The target is the bacterial CRISPR-associated endonuclease Cas1.

Target sequence: MSFQKLYIKNKAYLSYTNNLIKIKTEDSENTACLDDIDTILVENYHTTITTALLAQLSKSDISVIFCDEKFMPSSILLGINKNSRTTKIQKAQVLLSKPKLNQIWQKIVYSKVENQSKVLKIFSIKENYLDSLLPRVKSNDKEHIEAVAAAYYFKELFDSDFSRNSLLDGRNSALNFGYTVFRSSICRYLIAYGLNPAFGIHHSSELNAFNLADDLIEPFRPIIDLFVKRKINKDTELTSAIKVELLKLLDEIVIYDNQRVQISYCMKQIVANYQSICLGKVEDLKLFRL

Starting minibinder sequence: KKLSPAEKLQKLAEKLQEAFPDEAKVSFHGGSDEEAFVSVNLVEAPDIIYVIAYDQDEEKFVLIISTEKGNIRLYVNLDGIDDLD

Predicted starting complex, target first:
Amino acid sequence: MSFQKLYIKNKAYLSYTNNLIKIKTEDSENTACLDDIDTILVENYHTTITTALLAQLSKSDISVIFCDEKFMPSSILLGINKNSRTTKIQKAQVLLSKPKLNQIWQKIVYSKVENQSKVLKIFSIKENYLDSLLPRVKSNDKEHIEAVAAAYYFKELFDSDFSRNSLLDGRNSALNFGYTVFRSSICRYLIAYGLNPAFGIHHSSELNAFNLADDLIEPFRPIIDLFVKRKINKDTELTSAIKVELLKLLDEIVIYDNQRVQISYCMKQIVANYQSICLGKVEDLKLFRL
Amino acid sequence: KKLSPAEKLQKLAEKLQEAFPDEAKVSFHGGSDEEAFVSVNLVEAPDIIYVIAYDQDEEKFVLIISTEKGNIRLYVNLDGIDDLD
């Protein structure tokens, strides 16, 4: 049974009653059971929310995303303390050795580039340069293979004129939205497992509260890229329908530990795996295959 | 003005494309200082990928010249880029 994605587009009054979220708009009143929801996108800048609902959402594993006045994601809801062992886990997290972090980053970069190669192969590039790069991914990606792979990959996937930084290209809006949805999903699991999202594996910006989520999202980014290639062109407007499809990507299937699982469940398992590495219970990070 | 590493890379991409409008395809990929990079593909040598990125551990810019046979990495200095506007 797939969990519901709740997209609240219009100005609404959001409240809580009897394990239900109540959504009152100018035209309607709807309810949904919190147990059935895994993601809520609150798009309208003027929507209001009760403290009772905020408290209940903060206790849940629901990914909640809020948008700014331009209808782009700007914040997420995270609970303060959802794990009884949070202090123990975070002390262990900070004490992970640099060599261990470097080894884990190597696996993350390898997985990202491998998935990028698989995406290109869907579009008839059966033998591609990315496969030759995989054996060059070393500890801490010291040869910068991630950047080299991305340079080749985006040119081949989209076109030679594609620039990731162009505000006029509708593909970038869709990529940014999808990445934010995935980042929010990972963050909710980081909090649930008592990890501090600021203490990354490779990302270490003092200004970034989500360094760890930015590390763990990397193998998943090609899934968003694939959707954008299939559905979006340079002139495509980021519509409500496209936003709903991007949210539903969390229900798509990947292979994790030789089992077919939804992406959101895979994210949960990878976060649990990383927690276990921090606690010294396992040695290796296990990642998914497309 | 003092530019961040990512801002220096963005400016580099702009200046390279201006200098070589017909000879190179230059792309800037934004993000944090550790995510940002410039890529360059030469029209007459499309199998060679040039990447300029910031190495956070060394606090230096790196030029990577990549072919199917291997990578060459060189630390480079972008201090002059601040003066170009």

All structures and binding effects described here are model predictions, not experimental findings.

The first variant combined the binder changes E34N and N71Y, and computed binding stayed about the same. In a binder loop, E34 had rested against target H203 and hydrogen-bonded to the backbone of S204, whereas the shorter asparagine only grazed H202 and H203. On strand 5, N71 gave up its hydrogen bond to target R136, but the tyrosine lay against R136 and E143 and bonded to the latter. These differences may have offset one another or simply mattered little. The starting design remained the baseline.

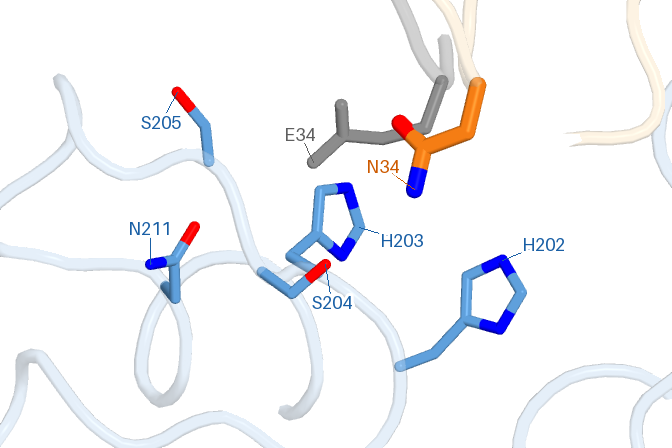
E34N is shown near target H202, H203 and S204, with the old side chain gray, the new one orange and target residues blue. Each close-up shows one of several predicted models, with close polar atoms joined by dashes; the description keeps to bonds found in a majority of the models.

S27N, on binder strand 1, had a positive predicted effect. The serine had made only glancing contact with target S160 and F162, while the asparagine hydrogen-bonded to the backbone of S160. Its longer amide side chain probably reached a partner that the small hydroxyl could not. This variant became the baseline.

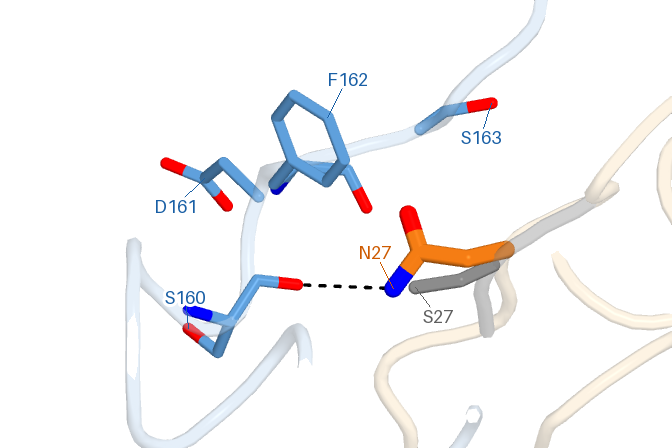
S27N is shown with target S160, D161, F162 and S163.

N41Q together with R73H gave a poorer predicted binder. On strand 2, glutamine lay against target K155 just as asparagine had. On strand 5, H73 kept the arginine's contact with target E143 and added a hydrogen bond to its backbone. The contacts therefore did not explain the decline, although removing a positive charge beside a glutamate may have contributed. Neither change was kept.

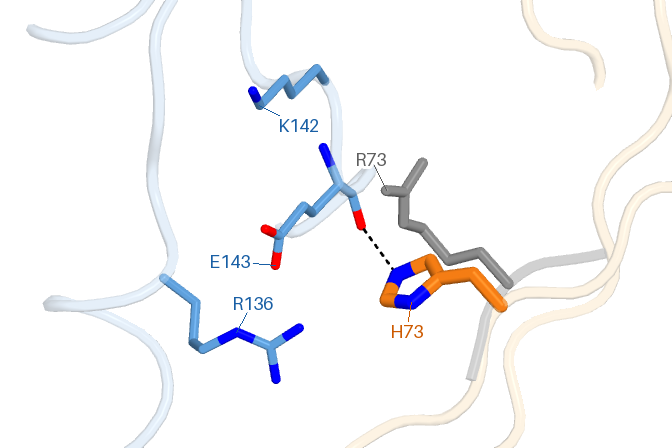
R73H is shown with target R136, K142 and E143.

With K25H and S39Y, computed binding went down. K25, on strand 1, had formed a salt bridge with target D161; histidine, usually uncharged, touched S160 and D161 without that pairing. On strand 2, tyrosine pressed against target A151, which the serine had scarcely reached. Binder N27 also lost its bond to S160, and the backbone bond of binder F28 moved from target S163 to N165. Either the lost charge or the added bulk could have been responsible, and the baseline was unchanged.

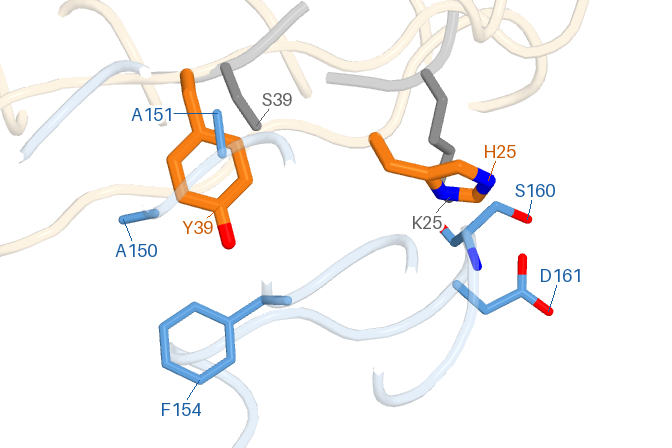
K25H and S39Y are shown with target A150, A151, F154, S160 and D161.

The pairing of V51I and D57N was predicted to be severely damaging. V51, on strand 3, had sat against A147 and V148 of a target helix, and the loop residue D57 had hydrogen-bonded to target N140. The model could not place this variant reliably, so its new contacts were unknown. An extra carbon at a snug site and the loss of a negative charge were both plausible causes. Both changes were discarded.

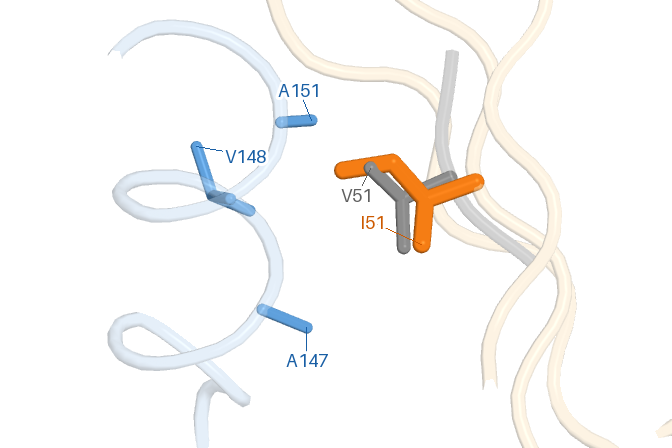
V51I is shown with target A147, V148 and A151.

P46I, in a binder loop, made the design less likely to bind, by the model. Proline and isoleucine both lay at the very edge of contact with target K155, but binder N41 no longer rested on that lysine. Proline restricts the backbone, so replacing it may have loosened the loop and shifted its neighbours, though the direct contacts offered little explanation. P46 was retained.

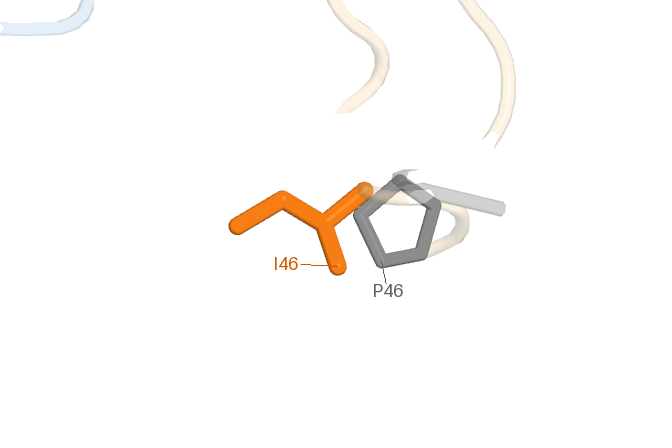
P46I is shown with no target residue close enough to be drawn.

For V51F alone, the predicted effect was strongly negative. Valine's fit against target A147 and V148 gave way to a complex with no dependable arrangement. Both side chains are hydrophobic, which pointed to size and shape: a phenyl ring probably could not fit between the binder's sheet and the target helix. The baseline kept its valine.

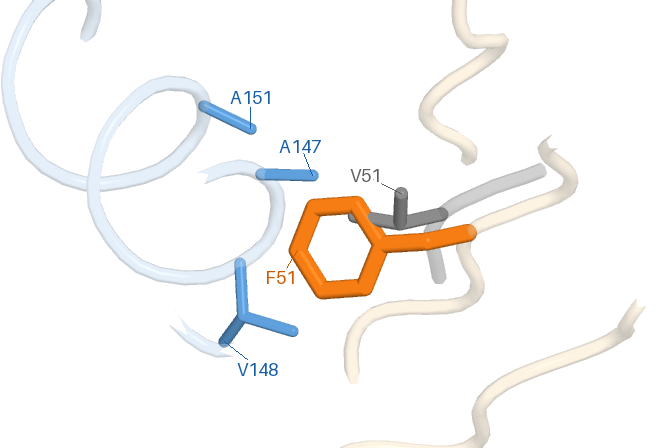
V51F is shown with target A147, V148 and A151.

E34D was predicted to be tolerated, with no clear gain or loss. In the baseline, the glutamate lay on target H203 and hydrogen-bonded to the backbones of S204 and S205. Aspartate, with the same charge but one carbon fewer, merely brushed H202, H203 and S204. The glutamate's bonds thus seemed to contribute little, perhaps because water competes well for such polar groups. The change was not adopted.

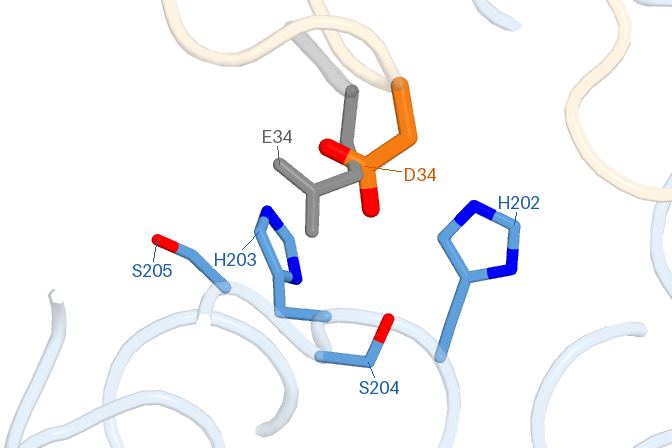
E34D is shown with target H202, H203, S204 and S205.

A variant carrying S39F and E68Q was a poorer predicted binder. Phenylalanine made fuller contact with target A151 than serine had. The loop residue E68 had bonded through its backbone to target R136, whereas Q68 only skimmed Y129. Binder N71 lost its bond to R136, N27 lost its bond to S160, and F28 again switched from S163 to N165. The recurrence of these strand 1 shifts suggested that a ring at position 39 displaced the sheet, although neither aromatic change was tested alone. The baseline stood.

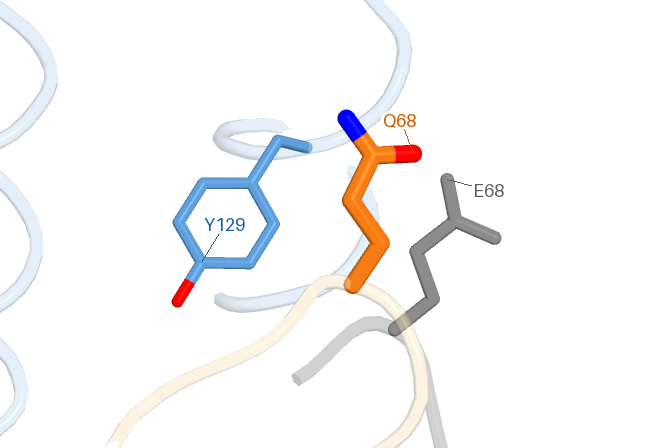
E68Q is shown with target Y129.

E34S left computed binding essentially level. The small serine lost the glutamate's contact with target H203 and its bonds to S204 and S205, retaining only a faint touch on H202. Binder E35 also no longer sat close to the like-charged target D214, which may have compensated. As with asparagine and aspartate, neither the length nor the charge of this side chain appeared critical. E34 stayed in the baseline.

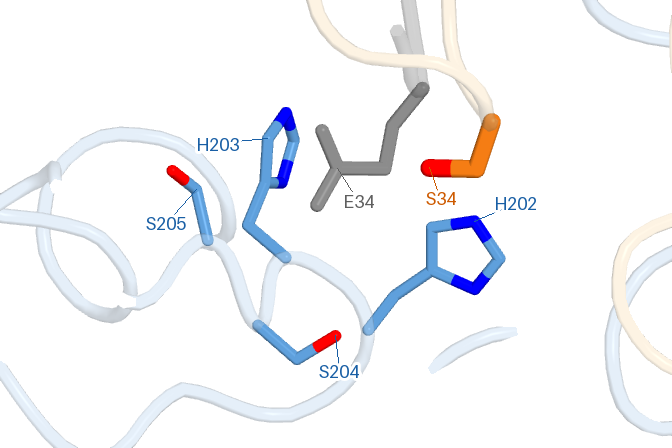
E34S is shown with target H202, H203, S204 and S205.

Computed binding fell sharply with I64R. On strand 4, the isoleucine had fitted against target H144 and V148, and with arginine the model found no trustworthy placement for the binder. Burying a charge costs favourable interactions with water, and the long side chain probably also crowded this nonpolar contact. The change was rejected.

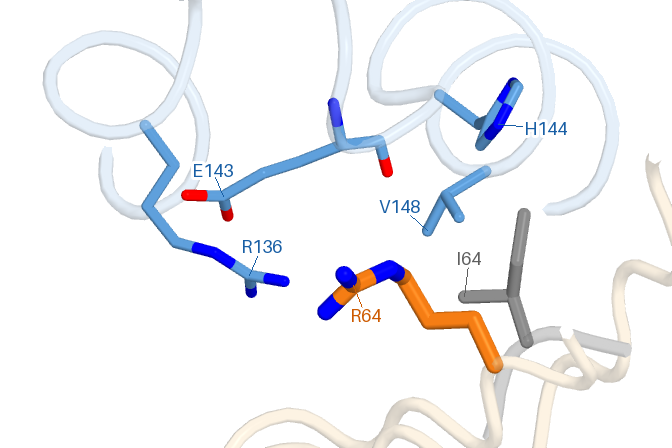
I64R is shown with target R136, E143, H144 and V148.

E68K combined with Y75H was predicted to be highly advantageous. K68 preserved the backbone bond to target R136, while adding a hydrogen bond to N128 and lying along Y129. Lysine suits such a site because its carbon chain can cover an aromatic ring while its amino group donates a hydrogen bond. Nearby, binder S66 gained a backbone bond to Y129 and contact with V148. Position 75, on strand 5, had no consistent contact with the target before or after.

The contacts made K68 the likelier contributor, but no variant separated it from H75. N27 lost its bond to S160 and F28 switched to N165 here too, so those shifts did not by themselves mark a poorer design. Both changes joined S27N in the new baseline.

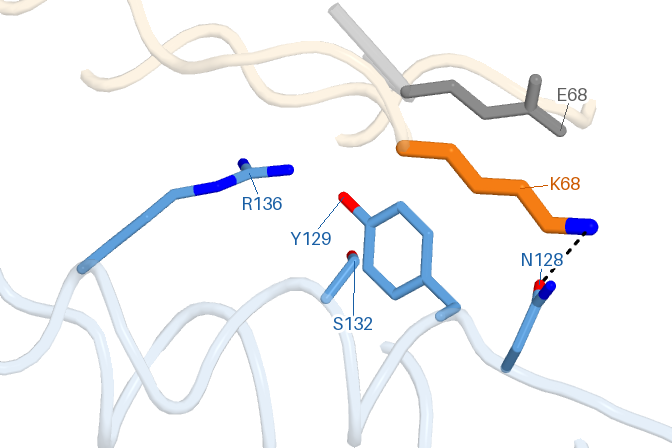
E68K is shown with target N128, Y129, S132 and R136.

K25I with V51A made the design much less likely to bind, by the model. K25 by now only grazed target S160 and D161, and isoleucine settled against S160. A51, however, lost the valine's contact with target A147 and V148, and binder S66 lost its backbone bond to Y129. New contacts from binder N27, F37 and R73 to target F162, A151 and H144, respectively, did not make up the difference. A cavity at position 51 was the more plausible cause, though K25I could not be excluded. Neither was carried forward.

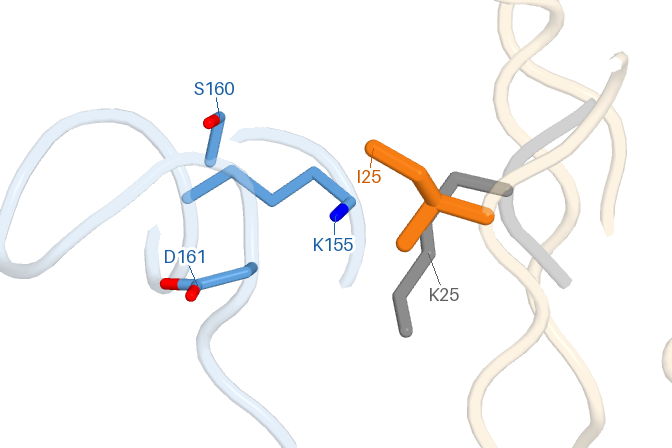
K25I is shown with target K155, S160 and D161.

F37Y, on strand 2, had a large negative predicted effect. Phenylalanine had covered target A147 and A150, and tyrosine touched these and A151 as well. Elsewhere, the backbone bonds from binder S66 to target Y129 and from G70 to R136 disappeared. The added hydroxyl probably found no polar partner among the alanines and nudged the binder out of position. F37 was kept.

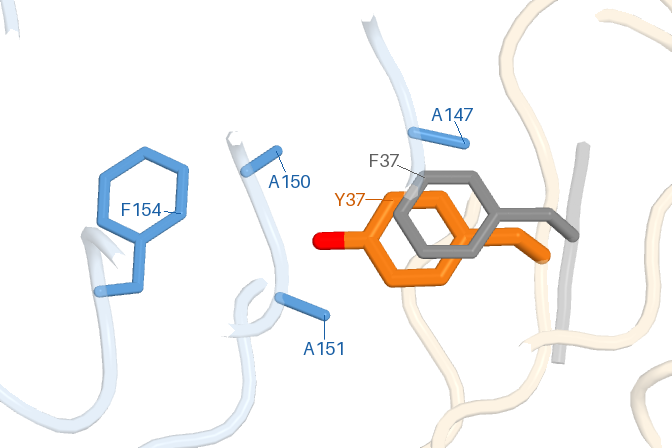
F37Y is shown with target A147, A150, A151 and F154.

Combining E34D and F37Y likewise gave a far poorer predicted binder. D34 held a bond to the backbone of target S204 but lost H203 and S205, while Y37 still lay on A147 and A150. Binder S66 lost its backbone bond to Y129 and its contact with V148, and T67 lost its backbone bond to R136. Since E34D had been neutral on an earlier baseline and F37Y damaging alone, the tyrosine was the probable cause. The baseline did not change.

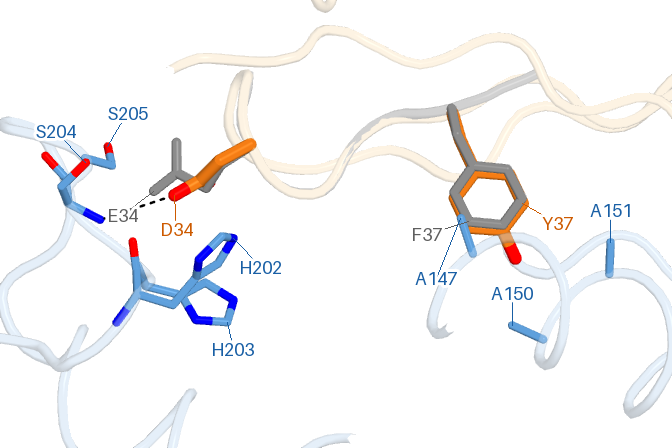
E34D and F37Y are shown with target A147, A150, A151, H203, S204 and S205.

The best design overall carried S27N, E68K and Y75H. It was a far better predicted binder than the start, and its interface was modelled with confidence.

Final sequence: KKLSPAEKLQKLAEKLQEAFPDEAKVNFHGGSDEEAFVSVNLVEAPDIIYVIAYDQDEEKFVLIISTKKGNIRLHVNLDGIDDLD

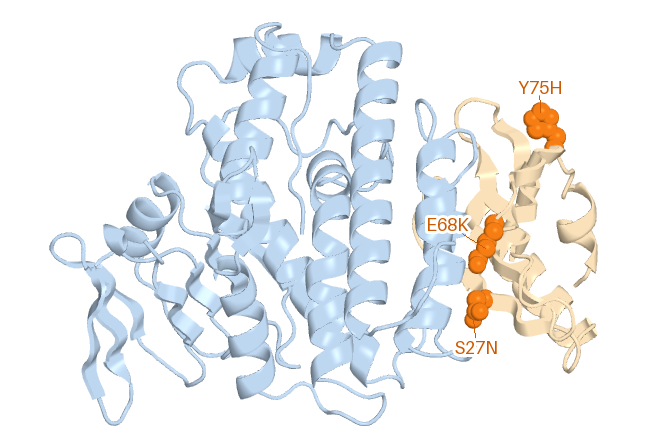
The final complex is shown with the target pale blue, the binder pale orange and the side chains that differ from the start as orange spheres.

Against this target, the predictions favour closely fitted nonpolar side chains over the patch formed by target H144, A147, V148 and A150: phenylalanine at binder position 37, valine at 51 and isoleucine at 64. Around that patch, they favour polar contacts from binder residues 66 to 71 to target N128, Y129 and R136, with lysine at 68, which was tested only alongside histidine at 75. Asparagine is preferred to serine at 27, although its bond to S160 did not persist, and proline is preferred to isoleucine at 46. Position 34 accepts several shorter polar residues. The changes to avoid are a hydroxyl on the ring at 37, arginine at 64, a bulky ring at 51 and, on the weaker evidence of paired changes, other size changes at 51 or an aromatic residue at 39.